# Refining a minibinder against a viral histone-like protein

The target is a viral histone-like protein, or possibly one domain of it, and the binder is a helical miniprotein of 76 residues. The structures here are computer models, and every effect on binding is a prediction drawn from them rather than a measurement.

Target sequence: MSKEDIVKQLKEDCSCQNINITKSDLGKIHDAFIKIIKDELDREGEIRLHGIGTFSTAISREKQCRNPQSGEIMTVPKKTRVKFKVSKTLLTVLNEKEKAVVS

Starting binder: SFYIRFYAAIIRILLQQPSPEASARSLLNIYKNALKNAKSKREKRIYKNQVKAVEALAKGDKRKARRYLEKADRLA

Backbone model:
């Protein structure tokens, strides 16, 4: 699903709610949304998206590996990892009784 | 803090439009709802200034909108 597809869906949903913004501006708004998520993760190590869940950063530990060419032990540097913890709200929606009961 | 920054970014985008009045008017309720649901006096003050910026944009007054946006940004 591309950015263009997301922006098209945003335009349709906005129109249904009587929010009249061009696709061009919705593209910029989408980019701002993504940028703020990235910046918050970089700055605070965590972002909570209400209704979705919490993204957080963690550092993979430095570890040692054998260099296959030299046979010497080498240190693999720390890496930033991202974790996600789903919100209860999202799980409730996904598990909600959406089945139509025809009785 | 996330929505404060996101809503500020939307105002900046509207300020770049030649005629932002209709877009601003259609977004006003989203900003008013953020103000209504604000949990702290600080958040309420920030959102109040963002609402005023969007109201000014709805009237085509970009100078006033920038002043209120700057107020909101300083409080954030």
């Amino acid at each position: 699903m591309s950015k263009e597809d997301i922006v098209k869906q945003l335009k349709e949903d906005c129109s249904c709610q009587n929010i009249n913004i061009t696709k061009s501006d919705l593209g910029k708004i989408h980019d701002a949304f993504i940028k703020i998520i990235k910046d918050e993760l970089d700055r605070e190590g965590e972002i909570r998206l209400h209704g979705i869940g919490t993204f957080s950063t963690a550092i993979s530990r430095e570890k040692q590996c054998r260099n296959p060419q030299s046979g010497e032990i080498m240190t693999v540097p720390k890496k930033t990892r991202v974790k996600f913890k789903v919100s209860k709200t999202l799980l409730t929606v996904l598990n909600e009784k959406e089945k139509a009961v025809v009785s | 803090s996330f929505y404060i920054r996101f809503y500020a970014a939307i105002i900046r985008i509207l300020l770049q439009q030649p005629s932002p009045e209709a877009s601003a008017r259609s977004l006003l309720n989203i900003y008013k709802n953020a103000l209504k649901n604000a949990k702290s006096k600080r958040e309420k003050r920030i959102y109040k200034n963002q609402v005023k910026a969007v109201e000014a944009l709805a009237k085509g007054d970009k100078r006033k909108a920038r002043r209120y946006l700057e107020k909101a940004d300083r409080l954030a």

The binder rests on the target through its first two helices. On helix 1, Phe2 lies against target Phe33, Ile36, Ile37, Ile47 and Leu49, while Phe6 meets target Ile29, Phe33 and Ile36. Binder Arg5 forms a salt bridge with target Glu40, and binder Ile10 and Ile13 converge on target Ile29. In the following loop, Gln17 hydrogen-bonds to target Asp25. On helix 2, Ser23, Ser26 and Leu27 face the target loop running from Ile19 to Ile21.

Each variant makes one or two replacements in the reference, meaning the best binder so far. The starting design is the first reference.

## 1. Arg5 to Lys and Ser26 to Leu

Within the binder, these replacements in helices 1 and 2 greatly decrease its predicted affinity for the target. Arg5 leans on target Ile36 and pairs with Glu40, close to the like-charged Arg43. Ser26 touches target Ile19 and hydrogen-bonds to the backbone of Asn20.

The variant cannot be placed reliably on the target. Lysine keeps the positive charge with a shorter reach, while leucine adds bulk and removes a hydroxyl. Either could be responsible.

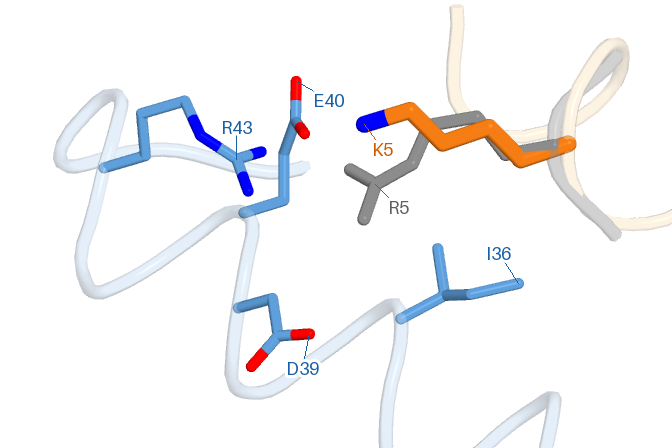
Arg5 to Lys near target Ile36, Asp39, Glu40 and Arg43, with the old side chain gray, the new one orange and target residues blue, as in all the close-ups. Each close-up shows one of several predicted models, with close polar atoms joined by dashes; the text counts only contacts that most of the models share.

## 2. Gln17 to Met

The predicted binding outcome for this loop replacement, compared with the reference, is a loss. Methionine still lies against target Asp25 but cannot reproduce glutamine's hydrogen bond, and binder Ile13 also loses its contact with Asp25. An acidic side chain probably prefers a hydrogen-bond donor to a nonpolar neighbor of similar size.

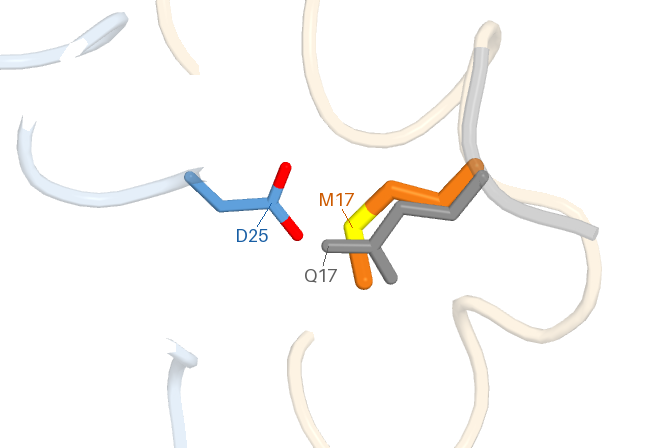
Gln17 to Met beside target Asp25.

## 3. Arg5 to Tyr

Tyrosine at this helix 1 position is expected to make the binder far less potent at binding the target. No dependable bound arrangement emerges. Swapping a flexible, charged side chain for a neutral ring rules out the salt bridge to target Glu40, which plausibly contributes to the loss.

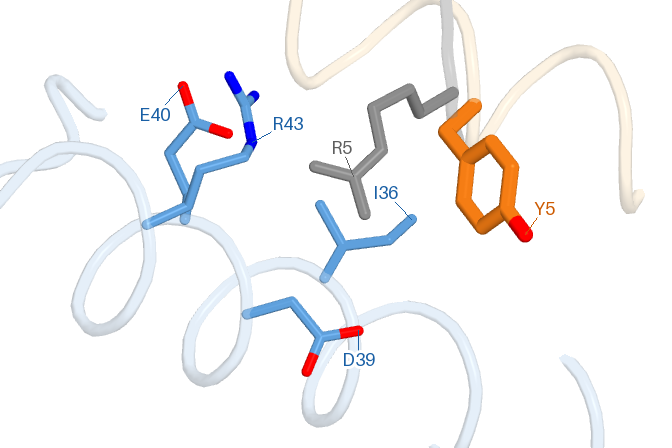
Arg5 to Tyr near target Ile36, Asp39, Glu40 and Arg43.

## 4. Ser23 to Ala and Lys71 to Glu

Together, these replacements in helices 2 and 4 increase the binder's predicted affinity. Ala23 gives up serine's hydrogen bond to the backbone of target Asn20 and only grazes Asn20 and Ile21. Position 71 reverses its charge but has no lasting contact with the target in either form.

The contacts do not explain the gain, and neither replacement can be credited alone. Both carry forward into the new reference.

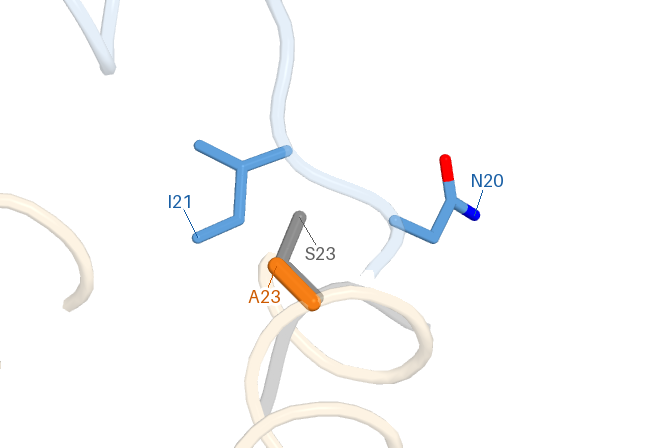
Ser23 to Ala beside target Asn20 and Ile21.

## 5. Arg5 to Asn and Leu14 to His

Set against the reference, the computed outcome for this helix 1 pair is a loss. Asn5 keeps the contact with target Ile36 but forms no salt bridge with Glu40. Leu14 only skims target Asp25, and histidine adds similarly faint contacts with Ile21 and Ile29. Elsewhere, binder Ile30 comes to rest on target Ile19.

The missing salt bridge is a likely cause, although the histidine may share in the effect.

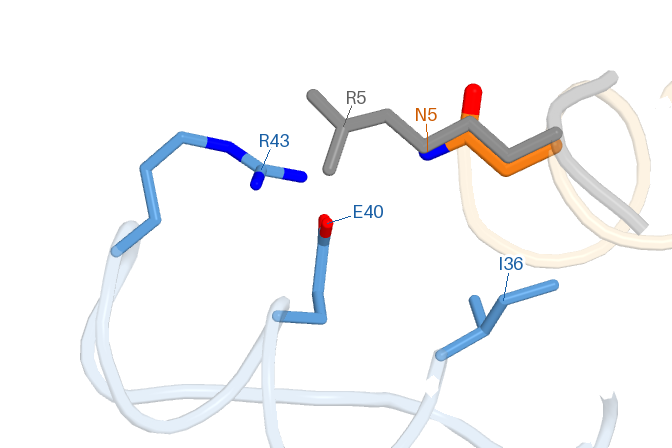
Arg5 to Asn near target Ile36, Glu40 and Arg43.

## 6. Leu14 to Gly and Leu27 to Val

These replacements in helices 1 and 2 should, by prediction, leave the binder about as potent as the reference. Gly14 drops leucine's marginal contact with target Asp25. The shorter Val27 keeps target Ile21 but no longer reaches Ile19. The interface seems to tolerate less bulk at these positions, unless the two effects offset each other. Neither replacement is kept.

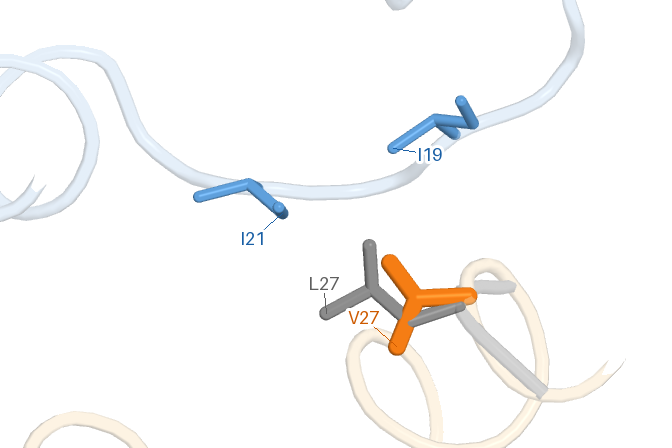
Leu27 to Val beside target Ile19 and Ile21.

## 7. Arg5 to Pro

Proline at this point in helix 1 decreases the binder's modeled affinity. It still touches target Ile36, but the salt bridge with Glu40 is gone. Proline also lacks a backbone NH and may disturb the helix. As with asparagine, losing the unfavorable approach to target Arg43 does not appear to repay the lost ion pair.

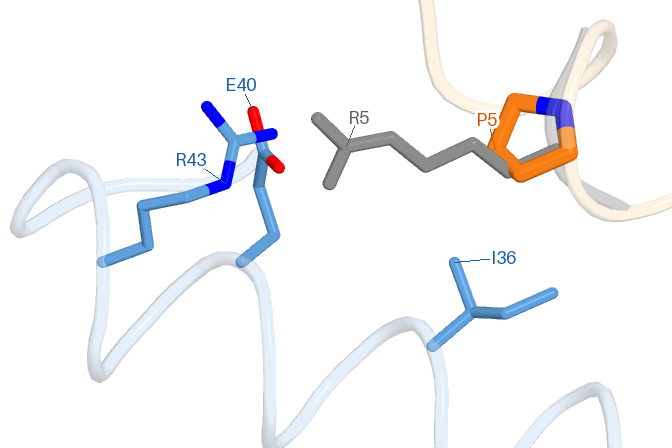
Arg5 to Pro near target Ile36, Glu40 and Arg43.

## 8. Leu27 to Phe

Compared with the reference, the predicted outcome for this helix 2 replacement is a wash. Phenylalanine covers target Ile19 and Ile21, just as leucine does. This nonpolar patch apparently accepts an aromatic ring, but the extra size brings no evident benefit in this variant, and Leu27 stays.

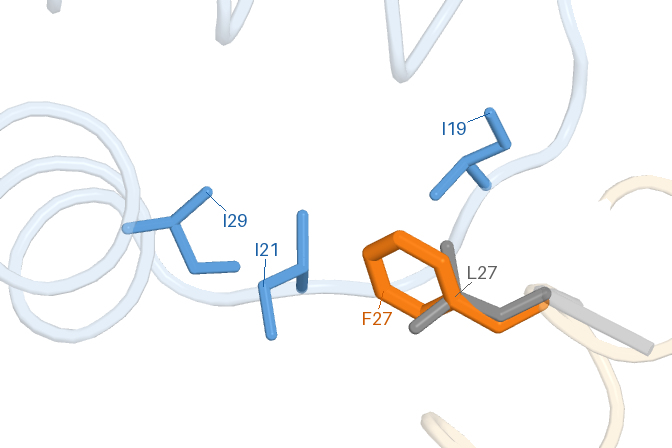
Leu27 to Phe near target Ile19, Ile21 and Ile29.

## 9. Gln17 to Pro and Leu27 to Arg

This pair, in the loop and helix 2, is predicted to render the binder much less potent. The modeling no longer settles on a way for it to bind. Proline removes the hydrogen-bond donor for target Asp25 and constrains the loop, while arginine brings a charge to the position facing target Ile19 and Ile21. Both are plausible liabilities, and their effects cannot be separated.

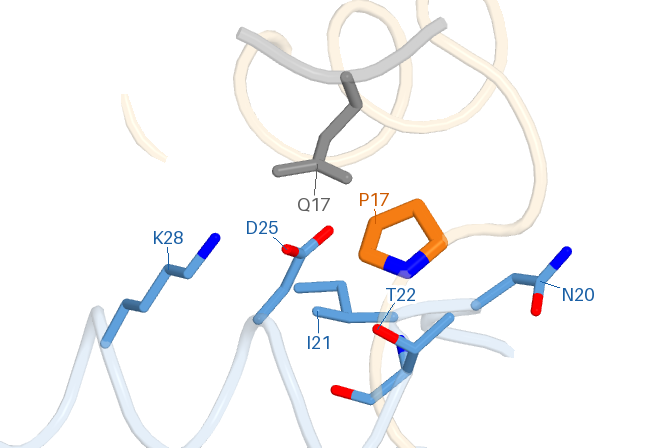
Gln17 to Pro, with the variant overlaid on the reference's pose, near target Asn20, Ile21, Thr22, Asp25 and Lys28.

## 10. Ile10 to Leu

Within helix 1, this replacement sharply decreases the binder's predicted affinity. Ile10 sits against target Ile29, whereas the leucine variant has no trustworthy placement. The two side chains are equal in size and similarly hydrophobic, but isoleucine branches closer to the backbone. That suggests the fit here depends on shape.

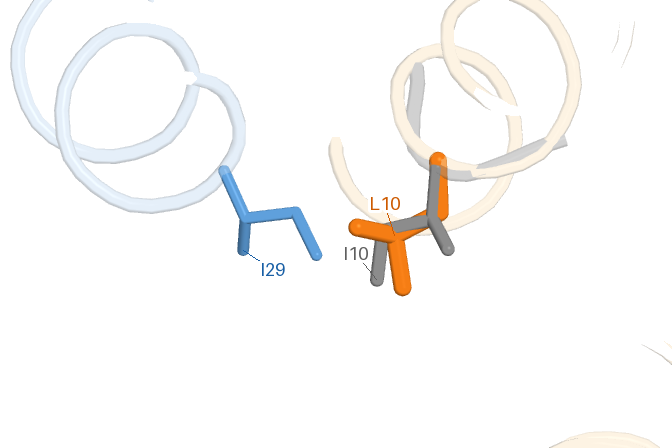
Ile10 to Leu beside target Ile29.

## 11. Ala22 to Thr and Ser26 to Met

The computed outcome for these helix 2 replacements is a large loss against the reference. Ala22 just brushes target Asn20, while Ser26 nestles against Ile19 and Asn20 and hydrogen-bonds to the latter's backbone. With both enlarged, the binder's position becomes uncertain.

As in variant 1, a large loss accompanies a bulky, nonpolar residue at position 26. A small hydroxyl-bearing side chain may be needed there, though both variants contain a second change.

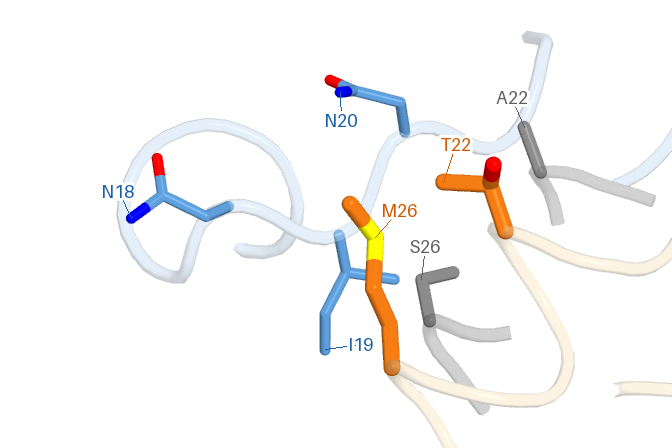
Ser26 to Met and Ala22 to Thr beside target Asn18, Ile19 and Asn20.

## 12. Ile13 to Asp and Gln17 to Tyr

These replacements in helix 1 and the loop are expected to leave the binder far less potent than the reference. Ile13 lies across target Lys28 and Ile29, and Gln17 bonds to Asp25, but the variant yields no credible complex. Aspartate puts a negative charge where a nonpolar contact was, near the acidic target Asp25, and tyrosine substitutes a bulky ring for the amide. Either may disrupt this region.

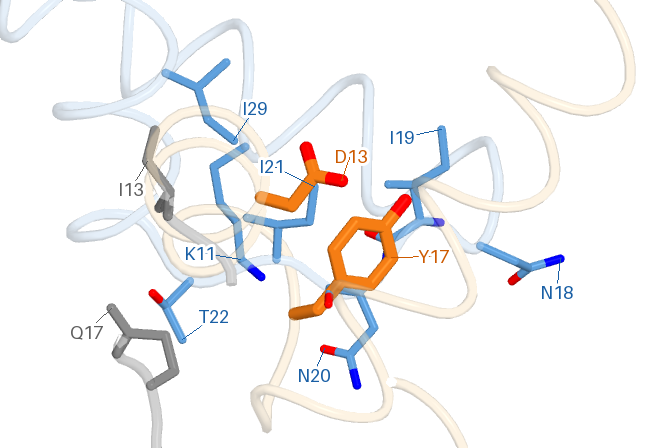
Ile13 to Asp and Gln17 to Tyr, with the variant overlaid on the reference's pose, shown with target Lys11, Asn18 through Thr22, and Ile29.

## 13. Leu14 to Ile

This helix 1 replacement increases the binder's predicted affinity for the target. Both side chains make only glancing contact with target Asp25, so the contacts offer no explanation. A subtle shift in the binder's own packing is one possibility. Ile14 joins Ala23 and Glu71 in the new reference.

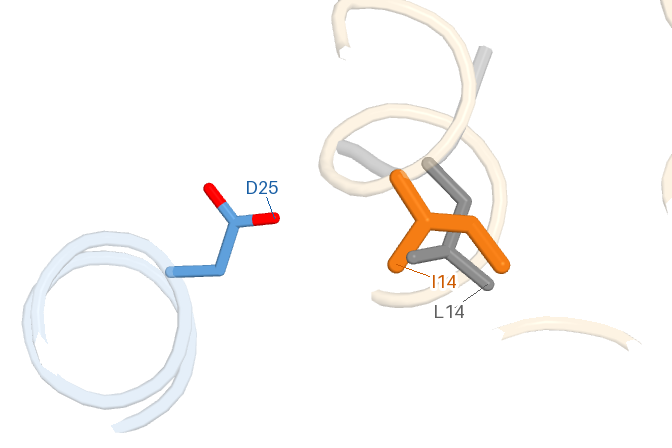
Leu14 to Ile near target Asp25.

## 14. Gln16 to Glu

With the reference as the comparison, the modeled outcome for this replacement at the end of helix 1 is a wash. Gln16 lightly touches target Lys28. Glutamate could in principle pair with that lysine, but it makes no persistent contact with the target. Opposite charges at an interface's edge need not form a salt bridge. Gln16 stays.

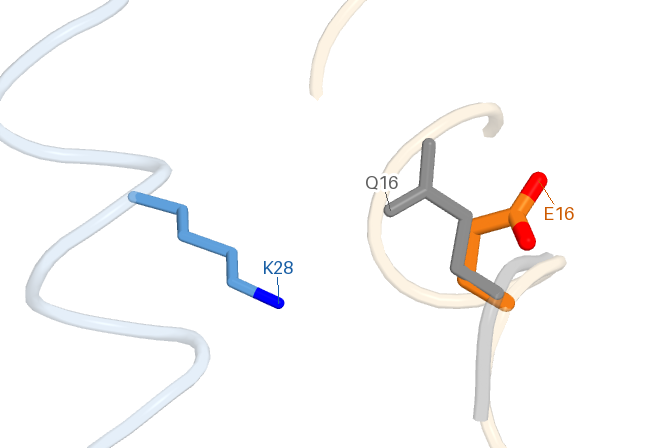
Gln16 to Glu near target Lys28.

## 15. Ile10 to Met

Methionine at this helix 1 position is predicted to make the binder less potent than the reference. It retains the contact with target Ile29, so the loss is not a matter of a missing partner. Taken with the leucine result, it suggests that isoleucine's compact branching fits better than other nonpolar shapes.

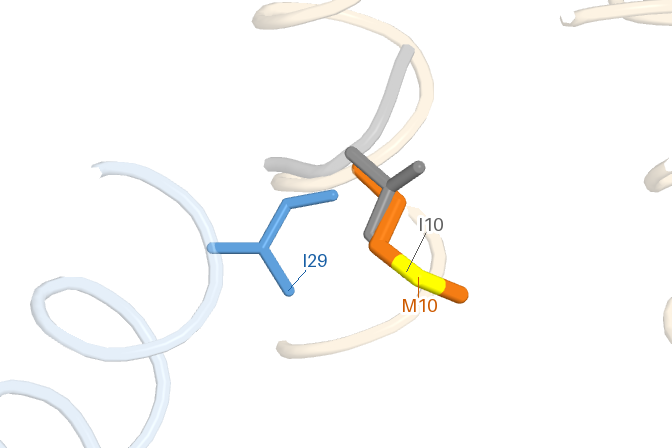
Ile10 to Met beside target Ile29.

## 16. Ala23 to Ser and Leu27 to Phe

Within helix 2, these replacements together increase the binder's predicted affinity. Ser23 restores the hydrogen bond to the backbone of target Asn20, which alanine merely skims. Leu27 rests only on target Ile21 in the current reference, and phenylalanine spans both Ile19 and Ile21.

A fuller hold on this target loop may account for the gain. Yet Phe27 alone made no difference in variant 8, and variant 4 improved while losing Ser23, so the benefit may depend on the combination or on the surrounding sequence. Both replacements enter the reference.

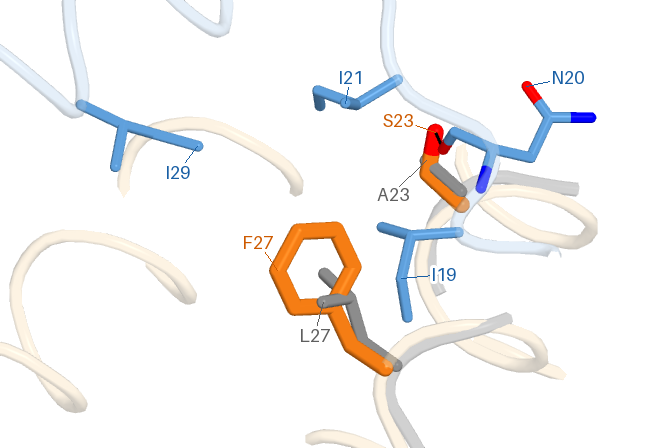
Leu27 to Phe and Ala23 to Ser near target Ile19, Asn20, Ile21 and Ile29.

## 17. Arg5 to Tyr

Measured against the updated reference only in the models, the predicted outcome for this helix 1 replacement is a loss, though a milder one than in variant 3. Tyrosine now settles against target Ile36 but offers Glu40 no salt bridge. Nonpolar contact alone seems insufficient here, and Arg5 stays.

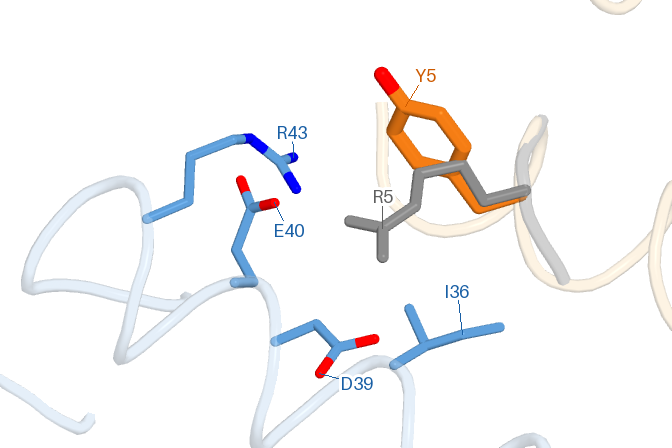
Arg5 to Tyr in the updated reference, near target Ile36, Asp39, Glu40 and Arg43.

## The final design

The best design overall is variant 16, which is predicted to bind far better than the start and has a confidently modeled interface. It differs by Leu14 to Ile, Leu27 to Phe and Lys71 to Glu, with position 23 back to its original serine.

Final binder: SFYIRFYAAIIRIILQQPSPEASARSFLNIYKNALKNAKSKREKRIYKNQVKAVEALAKGDKRKARRYLEEADRLA

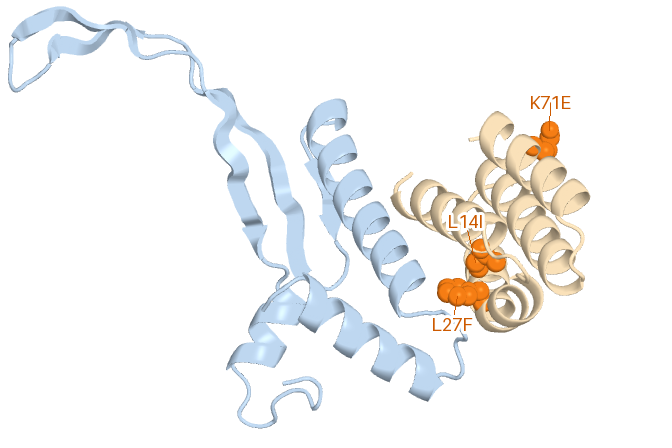
The whole final complex, with the target pale blue, the binder pale orange and the side chains that differ from the start shown as orange spheres.

## What this target wants from a binder

The predictions favor a nonpolar face along the target helix that carries Ile29, Phe33, Ile36 and Ile37. Binder Phe2 and Phe6 supply much of it, though neither was varied. Isoleucine is preferred at position 10, and Ile13 completes the cover over target Ile29.

Polar contacts flank this face. The models favor Arg5 for target Glu40, Gln17 for target Asp25, and a small serine at position 26 for the backbone of target Asn20. Position 27 suits a hydrophobic side chain over target Ile19 and Ile21, with Phe27 and Ser23 the best pairing seen. Ile14 is favored for reasons the contacts leave open, and Glu71 was never tested alone.

The predictions argue against replacing Arg5, reshaping Ile10 or removing the hydrogen bond from Gln17. On the weaker evidence of paired replacements, they also discourage bulk at position 26 and charge at positions 13 and 27.